# Substitutions in a minibinder against an anaerobic ribonucleoside-triphosphate reductase activating protein

The target is the anaerobic ribonucleoside-triphosphate reductase activating protein from Lachnospiraceae, possibly a single domain of it.

Target sequence: MYIARLLFPVKVLGPGNRIGIWMSGCGHKCAGCSNPELWEQREQQRVTLENLKKMVDPIFENYEVDGVTLTGGDPFFQAGDLEELLAYLSVKTRDILVYTGYEFEQIRQRHSNLLQYISVIVDGKYIEELNHGTALRGSDNQKIIFLDESYRERYAAYLEQGPGRIQNFAMPDGIVSVGIHLPGYEKKLKQKAKEKGLEEMQNG

Starting minibinder: MAKKVEFRYVDVLSEEEMELLRRAQRKKMEIYGPMGSHGIDLDDRSMEELVSMLEDEDERRRMRRILEKLRKVIEEL

Predicted starting complex, target first:
Amino acid sequence: MYIARLLFPVKVLGPGNRIGIWMSGCGHKCAGCSNPELWEQREQQRVTLENLKKMVDPIFENYEVDGVTLTGGDPFFQAGDLEELLAYLSVKTRDILVYTGYEFEQIRQRHSNLLQYISVIVDGKYIEELNHGTALRGSDNQKIIFLDESYRERYAAYLEQGPGRIQNFAMPDGIVSVGIHLPGYEKKLKQKAKEKGLEEMQNG
Amino acid sequence: MAKKVEFRYVDVLSEEEMELLRRAQRKKMEIYGPMGSHGIDLDDRSMEELVSMLEDEDERRRMRRILEKLRKVIEEL
């Protein structure tokens, strides 16, 4: 399977302390996409489920994990590998949130066998002009679909905490900024970083 | 829903501090594979996990100071 990123704890892509997994591959190519580098699958991103378990199992064993968020490119781009991943994750937690650029009706028609593993779907393409900084949804056209109604109250409580938040992760060579970014956020981040003594890398 | 922005910590960390940070990340990758390098959450639990990758107490103390400097800068972004 192709995995570009795994982060824990992610607190800005659903309620509680979540494992965030970014799966590579996307055919939607939305304007203003947060992760355009994830449209392609790269060999360096190829992992086996066995190697993924070596990273994920210790997180569940040593920490309270409130759920998993699958995003990236589009997890349904790898539907076969997604099924293998979902079967594993569903043993660990019931709160599995999946982001997709497909409409839910397309998922229900083509991938109904995967729905048994998923509690919440955020569907629909990202549309930059409809991004108003709401929590959970990248743009107002996207729907939050509860496949397990028992999670509705928990997600409602999360949404009531306010607008979408940003969570920045330090790297030795930079920052990974997680969340739903308003247009122009990257320019603002770069300006603030420069003011704090960070220098943008100029290698090509 | 994640943006990687590449920076150098020119005015925040020395080259020695950067090398210590990279070494701790490499140890984490040895345990977790390539995905073990996918960021440092700056809460106390995640910072202590990264500190634990170093065996030398002097290096652990230096790593805590490095991570506090990073937390300060990152929280203001």
């Amino acid at each position: 399977m192709y995995i570009a990123r795994l982060l824990f704890p992610v607190k800005v892509l659903g309620p509680g302390n979540r494992i965030g997994i970014w799966m590579s591959g996307c055919g939607h190519k939305c304007a203003g996409c947060s992760n355009p580098e994830l449209w392609e699958q790269r060999e360096q991103q190829r992992v086996t489920l066995e190697n993924l378990k070596k990273m994920v199992d210790p997180i569940f064993e040593n920490y309270e994990v409130d759920g998993v968020t699958l995003t990236g490119g589009d997890p349904f781009f790898q539907a076969g590998d997604l099924e293998e991943l979902l079967a594993y994750l569903s043993v660990k937690t019931r709160d599995i949130l999946v982001y997709t650029g497909y409409e839910f009706e397309q998922i229900r028609q083509r991938h109904s066998n995967l729905l048994q593993y998923i509690s919440v779907i955020v569907d629909g393409k990202y549309i930059e002009e409809l991004n108003h900084g709401t929590a959970l949804r990248g743009s107002d056209n996207q729907k939050i679909i509860f496949l397990d109604e028992s999670y509705r109250e928990r997600y409602a409580a999360y949404l009531e905490q306010g607008p979408g938040r940003i969570q920045n992760f330090a790297m030795p060579d930079g920052i990974v900024s997680v969340g739903i970014h308003l247009p122009g956020y990257e320019k603002k981040l770069k300006q603030k970083a420069k003011e704090k003594g960070l220098e943008e890398m100029q290698n090509g | 829903m994640a943006k990687k922005v590449e920076f150098r910590y020119v005015d925040v960390l020395s080259e020695e501090e950067m090398e210590l940070l990279r070494r701790a990340q490499r140890k984490k990758m040895e345990i977790y594979g390539p995905m073990g390098s996918h960021g440092i959450d700056l809460d106390d639990r995640s910072m202590e996990e990264l500190v634990s990758m170093l065996e030398d107490e002097d290096e652990r103390r230096r790593m805590r100071r490095i991570l506090e400097k990073l937390r300060k800068v990152i929280e203001e972004l």

A structure prediction model produced every structure and binding outcome described here; none was measured.

## The start of the chain and the first strand

The first mutant carries Lys3→Asn. Lys3 lies in the loop ahead of the binder's first strand, where it touches the target's Ser34 and His181 and pairs backbone to backbone with Ser177. With asparagine, the modelled interaction gets stronger, and the substitution is carried forward. Asn3 keeps both side-chain neighbors but pairs with the target's Gly179 instead. Binder Lys4 now reaches Trp22 and Glu37, forming a salt bridge with the latter, while Met1 gives up several contacts. A smaller, uncharged residue 3 may let Lys4 settle better.

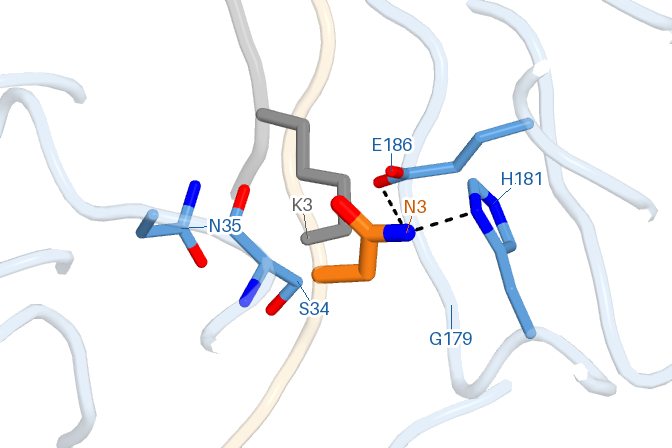
Lys3→Asn near the target's Ser34, Gly179, His181 and Glu186, with the old side chain in gray, the new one in orange and target residues in blue. These views use one predicted model apiece and draw its polar contacts as dashes; the text follows the consensus of the predictions, so the two can differ.

The next mutant combines Glu6→Gln with Asp43→Thr. In the parent sequence, Glu6 on the first strand forms a salt bridge with the target's Arg5, packs against Val176 and Met201, and pairs through its backbone with Met201. Asp43, in the loop before the second helix, only grazes Tyr63. The modelled interaction gets weaker, so the parent sequence stands. Gln6 retains its contacts with Met201 but loses the salt bridge and Val176, and Thr43 finds no lasting partner. Loss of the charge facing Arg5 is a likely factor, though the pair cannot be separated.

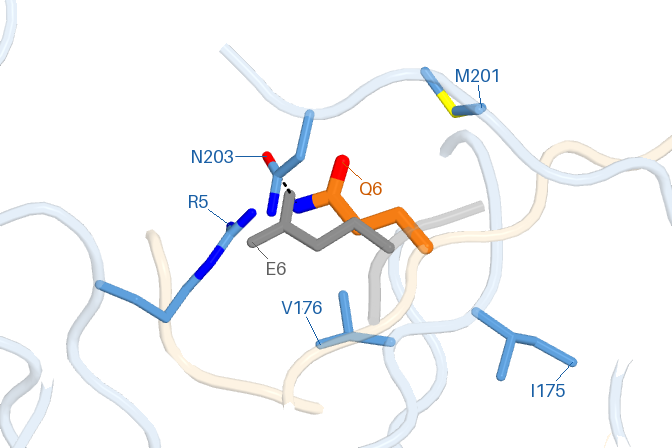
Glu6→Gln beside the target's Arg5, Val176 and Met201.

Glu6→Arg is then paired with Asp41→Leu. Glu6 has the contacts just described; Asp41, in the same loop as Asp43, pairs through its backbone with the target's Phe8 and packs on Phe169. Here too the modelled interaction weakens, and neither substitution is kept. Arg6 still holds Met201 but now sits near Arg5, a like charge, while Leu41 rests on Phe8 alone. Repulsion at Arg5 probably contributes, although Leu41 may share the blame.

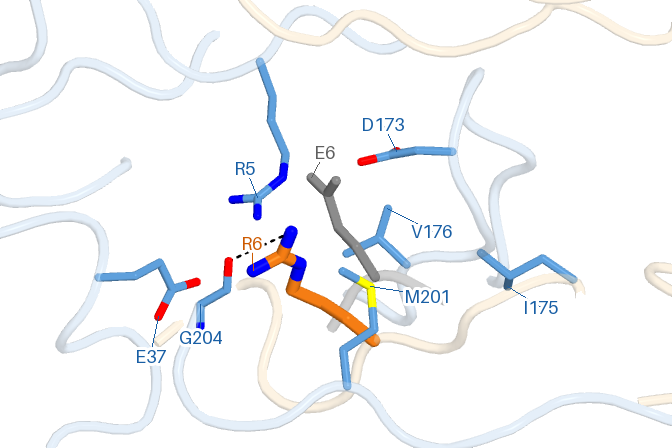
Glu6→Arg beside the target's Arg5, Glu37, Val176 and Met201.

A single substitution, Glu6→Gly, removes the side chain that meets Arg5, Val176 and Met201. Set against the parent sequence, this mutant has a weaker modelled interaction and is dropped. Only the backbone pairing with the target's Met201 survives at this position. With nothing else altered, the loss traces to residue 6, plausibly because the salt bridge and the packing disappear together.

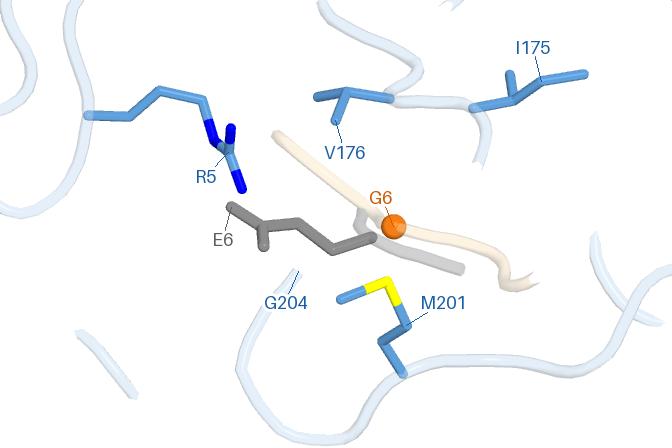
Glu6→Gly beside the target's Arg5, Val176 and Met201.

Two neighbors change together in the Asn3→Glu, Lys4→Glu mutant. Asn3 touches the target's Ser34 and His181 and pairs with Gly179. Lys4 forms its salt bridge with Glu37, packs on Arg5, Trp22, Val176 and Val178, and hydrogen-bonds through its backbone to Asn35. The double substitution makes the modelled interaction weaker, and the parent sequence is retained. Glu3 gains hydrogen bonds to Ser34 and His181 but lies close to Glu186. Glu4 finds a salt bridge with Arg5, yet loses Glu37, Trp22 and Val176. Added negative charge near the target's acidic residues is a reasonable explanation, with the two contributions unresolved.

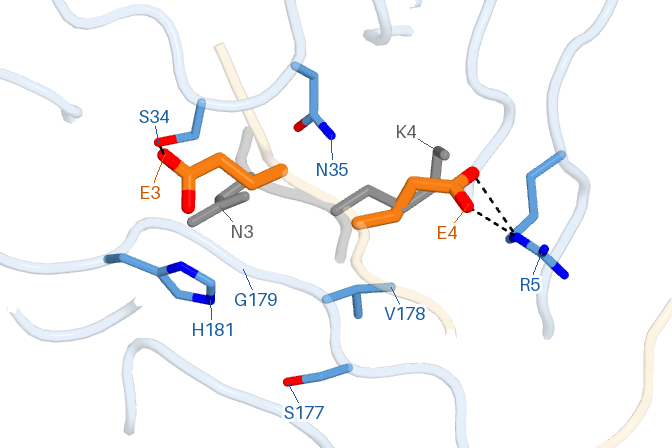
Asn3→Glu and Lys4→Glu near the target's Arg5, Ser34, Asn35, Gly179 and His181.

## The connecting loop and the helices

Ser37→Ala falls in the loop between the first and second helices, where the backbone of Ser37 hydrogen-bonds to the target's Arg5. The modelled interaction is essentially unchanged, and the parent sequence stays in place. Ala37 packs on Leu6 instead. One small residue replaces another, which may be why so little shifts.

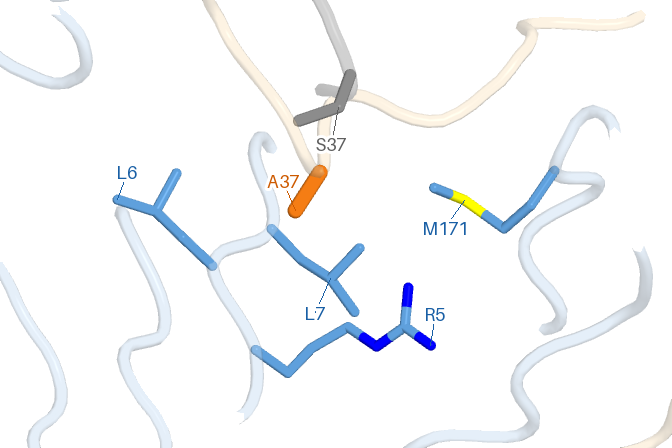
Ser37→Ala near the target's Arg5, Leu6, Leu7 and Met171.

On the first helix, Lys28→Ala and Tyr32→Lys are made together. Lys28 makes only slight contact with the target's Met55, whereas Tyr32 packs on Lys54 and Met55. The modelled interaction holds level, so neither substitution is adopted. Ala28 has no steady contact and Lys32 merely brushes Asn62 and Tyr63, but binder Pro34, His38 and Leu77 each pick up a new neighbor. Those gains may offset the lost tyrosine packing.

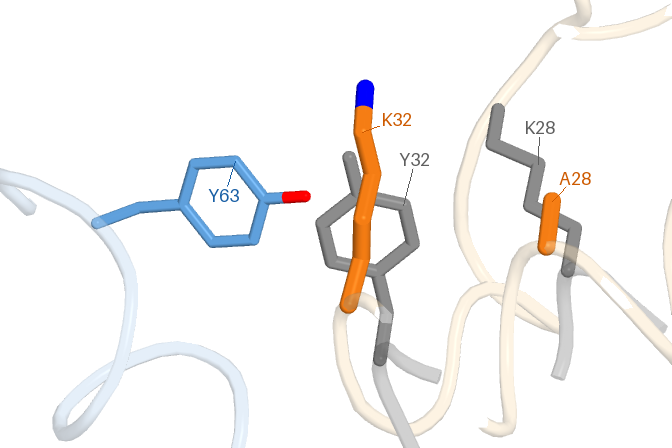
Tyr32→Lys and Lys28→Ala, with the target's Tyr63.

Asn3→Arg comes with Gly39→Leu. Asn3 contacts the target's Ser34, His181 and Gly179, as before; Gly39, in the connecting loop, pairs through its backbone with Leu6 and Phe8. This mutant's modelled interaction is weaker than that of the parent sequence, which remains the reference. Arg3 forms a salt bridge with Glu186 but pairs with Ser177, as the original lysine did, and Lys4 loses Trp22, Asn35 and Glu37. Leu39 packs on Leu6 without the backbone pairing. The new salt bridge apparently does not repay these losses, whichever substitution causes them.

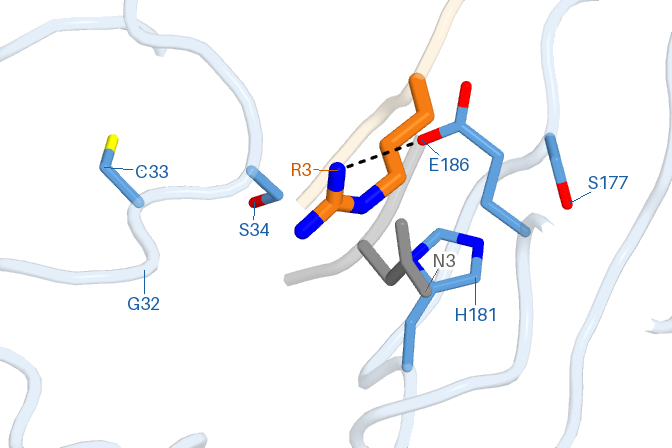
Asn3→Arg near the target's Ser34, Ser177, His181 and Glu186.

Arg45→Tyr and Ser46→Ile alter the second helix. The side chain of Arg45 hydrogen-bonds to the backbone of the target's Asn62 and packs on Tyr63, which Ser46 lightly touches. The modelled interaction becomes much weaker, and the parent sequence is kept. Tyr45 still packs on Tyr63 but lacks the hydrogen bond, and Ile46 reaches Pro9. That missing bond may matter, yet the contacts do not account for so large a drop.

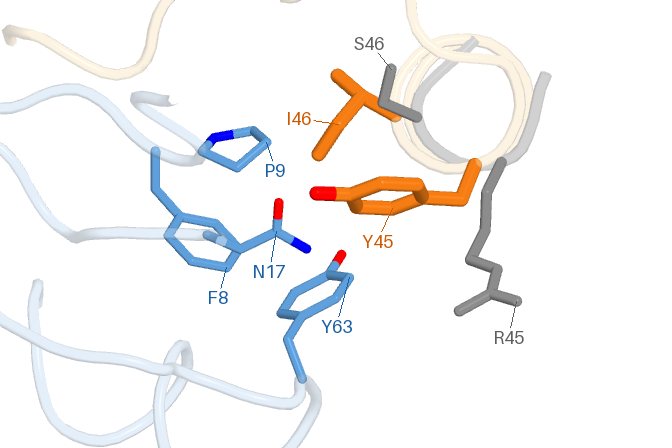
Arg45→Tyr and Ser46→Ile near the target's Phe8, Pro9 and Tyr63.

Tyr32→Arg on the first helix is joined by Ile74→Met on the third. Tyr32 packs on the target's Lys54 and Met55; Ile74 lies against Asn168, Ala170 and Ile175. The modelled interaction gets stronger, and both substitutions enter the parent sequence. Arg32 touches Pro58, Asn62 and Tyr63 only lightly, while Met74 keeps Asn168 and Ile175 but not Ala170. The listed contacts are, if anything, fewer, so they do not explain the gain or show which residue supplies it.

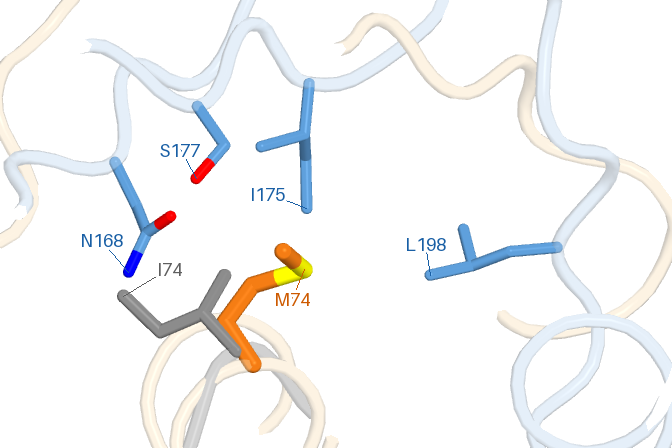
Ile74→Met near the target's Asn168, Ile175 and Leu198.

## The strand center, the loop and the third helix

Tyr9→Phe removes one hydroxyl from the first strand. The side chain of Tyr9 hydrogen-bonds to the backbone of the target's Met171 and Gly174 and packs among Pro172, Asp173, Gly174, Ile175 and Leu198; its backbone pairs with Asp173. Without the hydroxyl, the modelled interaction is much weaker, and the parent sequence is unchanged. Phe9 preserves the backbone pairing and most of the packing, but both side-chain hydrogen bonds and the Pro172 contact vanish. The hydrogen bonds are the likeliest loss to matter.

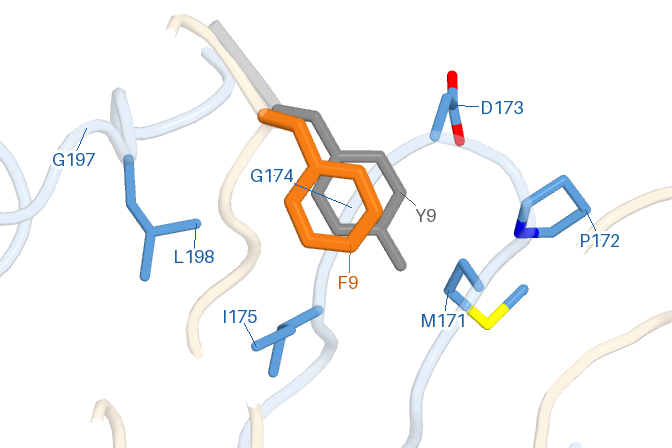
Tyr9→Phe near the target's Met171, Pro172, Asp173, Gly174 and Leu198.

In the Tyr9→Arg, Arg22→Met mutant, the same tyrosine is replaced along with Arg22, a first-helix residue that packs on the target's Pro172. The modelled interaction falls sharply, and the parent sequence persists. The model settles on no reliable arrangement, leaving no new contacts to interpret. Arginine cannot reproduce tyrosine's combination of aromatic ring and hydroxyl, a plausible cause, though Met22 may add to it.

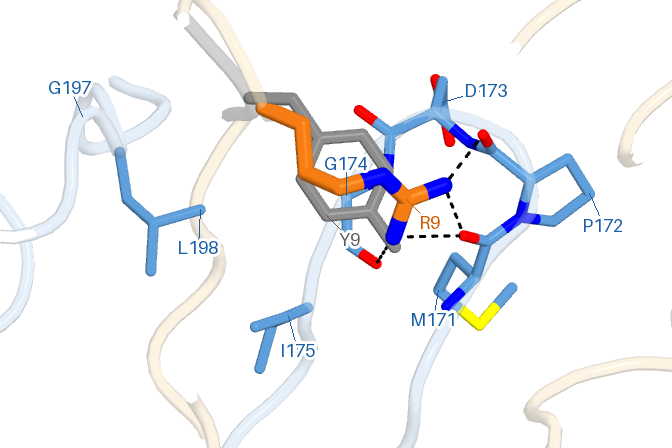
Tyr9→Arg near the target's Met171, Pro172, Asp173, Gly174 and Leu198.

Gly39→His adds a ring to the connecting loop, where Gly39 sits lightly against the target's Phe8, Phe169, Ala170 and Met171. The modelled interaction stays about the same, so glycine is retained. His39 packs on Phe169, and binder Ser37 gains a side-chain hydrogen bond to the backbone of Phe8, while Gln25 loses Pro172. Gains and losses may roughly cancel.

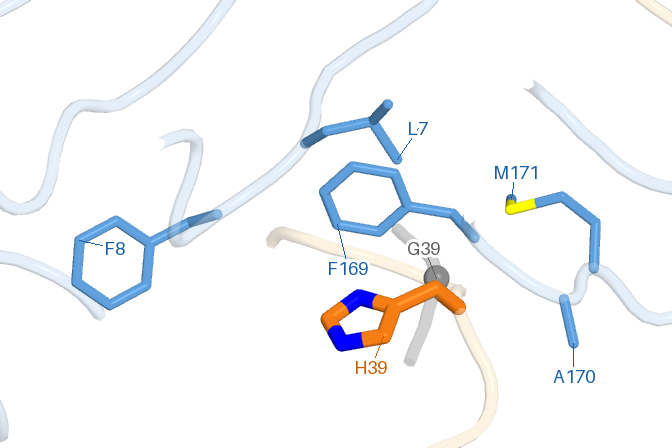
Gly39→His near the target's Phe8, Phe169, Ala170 and Met171.

Lys4→Arg is tested with Asp11→Ile. Lys4 has its salt bridge with the target's Glu37, its packing on Arg5, Trp22 and Val176, and its backbone bond to Asn35; Asp11, just past the strand, pairs through its backbone with Gly197. The modelled interaction becomes much weaker, and the parent sequence is preserved. No dependable pose emerges. Since arginine keeps the positive charge, charge alone does not explain the result, and the two substitutions remain entangled.

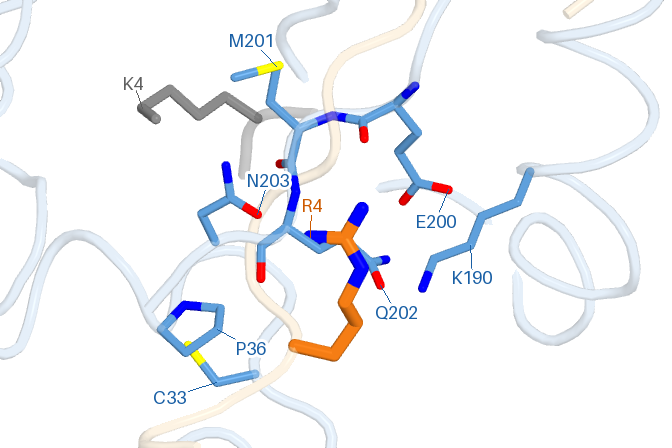
Lys4→Arg, with the target's Cys33, Pro36, Lys190, Glu200 and Met201.

Leu70→Asp places an acid on the third helix, where Leu70 packs on the target's Ile175. The modelled interaction weakens greatly, and leucine stays. Again the model offers no trustworthy pose. A charged side chain is a poor match for a greasy isoleucine, which probably underlies the loss.

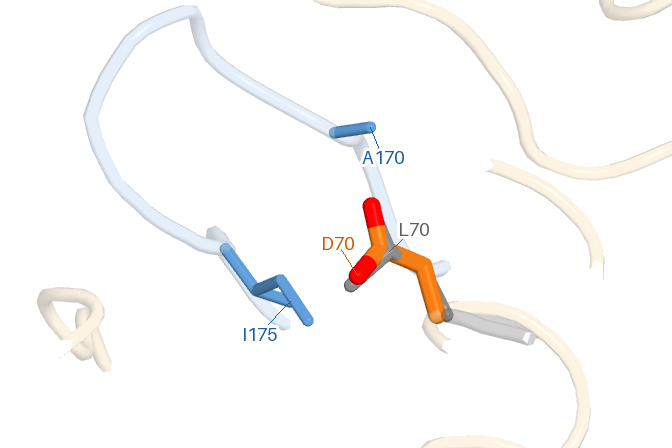
Leu70→Asp near the target's Ala170 and Ile175.

## Along the strand and at its ends

Val5→Ile and Glu6→Phe enlarge two adjacent strand residues. Val5 pairs with the target's Ser177 and packs on His181 and Glu200; Glu6 holds Arg5, Val176 and Met201, with Glu37 a nearby like charge. The modelled interaction gets weaker, and the parent sequence carries on. Ile5 adds Glu186 and Lys190, and Phe6 spreads over several residues from Asp173 to Gly204, but the Arg5 salt bridge is gone. Extra packing seemingly fails to compensate for it, though Ile5 could also contribute.

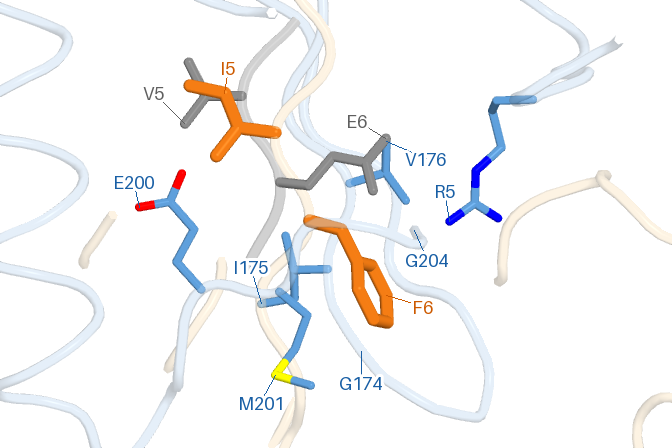
Glu6→Phe and Val5→Ile near the target's Arg5, Val176, Glu200 and Met201.

Met1→Leu and Ser37→Gly touch two separate loops. Met1 packs on the target's Tyr99, while Ser37 grazes Arg5, Leu6, Leu7 and Met171. Together they leave the modelled interaction weaker, and neither is taken up. Leu1 still packs on Tyr99, and Gly37 even pairs through its backbone with Phe8. These contacts do not explain the decline.

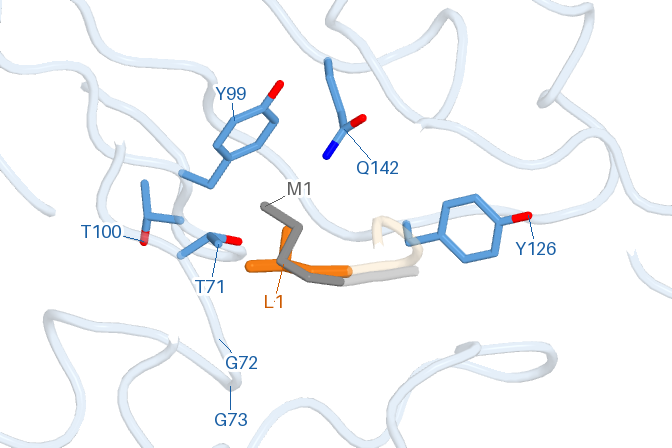
Met1→Leu near the target's Thr71, Tyr99 and Tyr126.

Val10→Glu changes the residue after Tyr9, where Val10 pairs through its backbone with the target's Gly197 and packs on Glu199. The modelled interaction becomes much weaker, and valine remains. Glu10 makes no steady contact, and neighboring Tyr9 loses Leu198. Repulsion between Glu10 and the target's Glu199 is a probable cause.

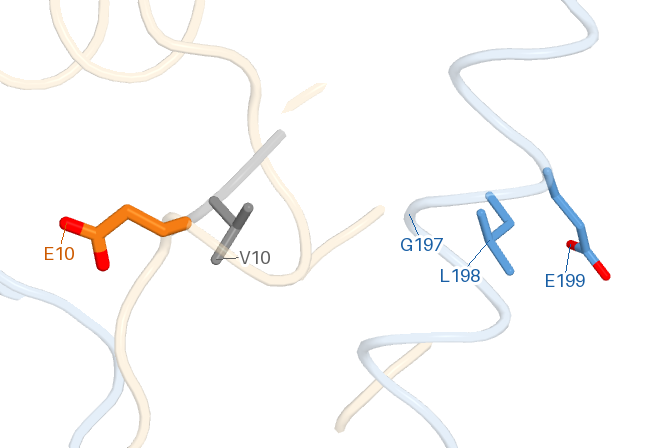
Val10→Glu near the target's Gly197, Leu198 and Glu199.

## The final sequence

The best design carries Lys3→Asn, Tyr32→Arg and Ile74→Met, and its modelled interaction is much stronger than that of the starting minibinder.

Final minibinder: MANKVEFRYVDVLSEEEMELLRRAQRKKMEIRGPMGSHGIDLDDRSMEELVSMLEDEDERRRMRRILEKLRKVMEEL

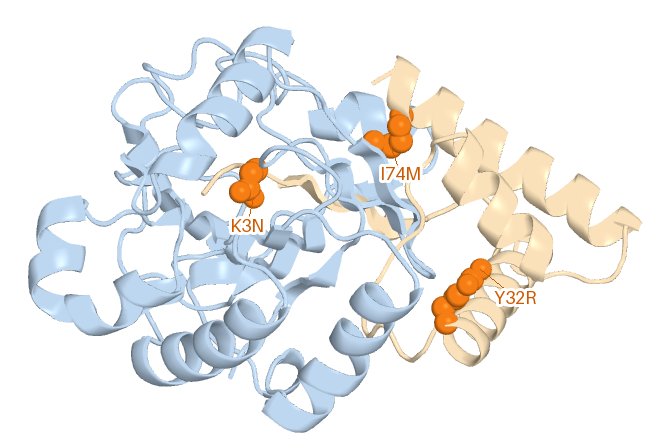
The whole final complex, with the target in pale blue, the binder in pale orange and the side chains that differ from the start as orange spheres.

## What this target favors in a binder

The predictions favor a first strand that pairs along the target's edge and places specific side chains there. Position 9 calls for tyrosine: its ring packs near Pro172 and Leu198, and its hydroxyl appears to matter. Position 6 favors glutamate opposite Arg5; glycine alone weakens the modelled interaction, and glutamine, arginine and phenylalanine do so in combinations. Position 10 suits a small, uncharged residue such as valine, since glutamate there faces Glu199.

At position 3, asparagine is preferred to lysine, while glutamate and arginine appear only in weaker double mutants. Lysine at position 4 is the safest choice, meeting Glu37 and Trp22, although neither alternative was tested alone.

On the third helix, position 70 needs a greasy side chain against Ile175, not an acid. Methionine at 74 and arginine at 32 are favored as a pair, with their separate value unknown. The connecting loop is more forgiving: alanine at 37 and histidine at 39 change little. On the second helix, Arg45 and Ser46 are best left together, because replacing both is costly for reasons the contacts do not settle.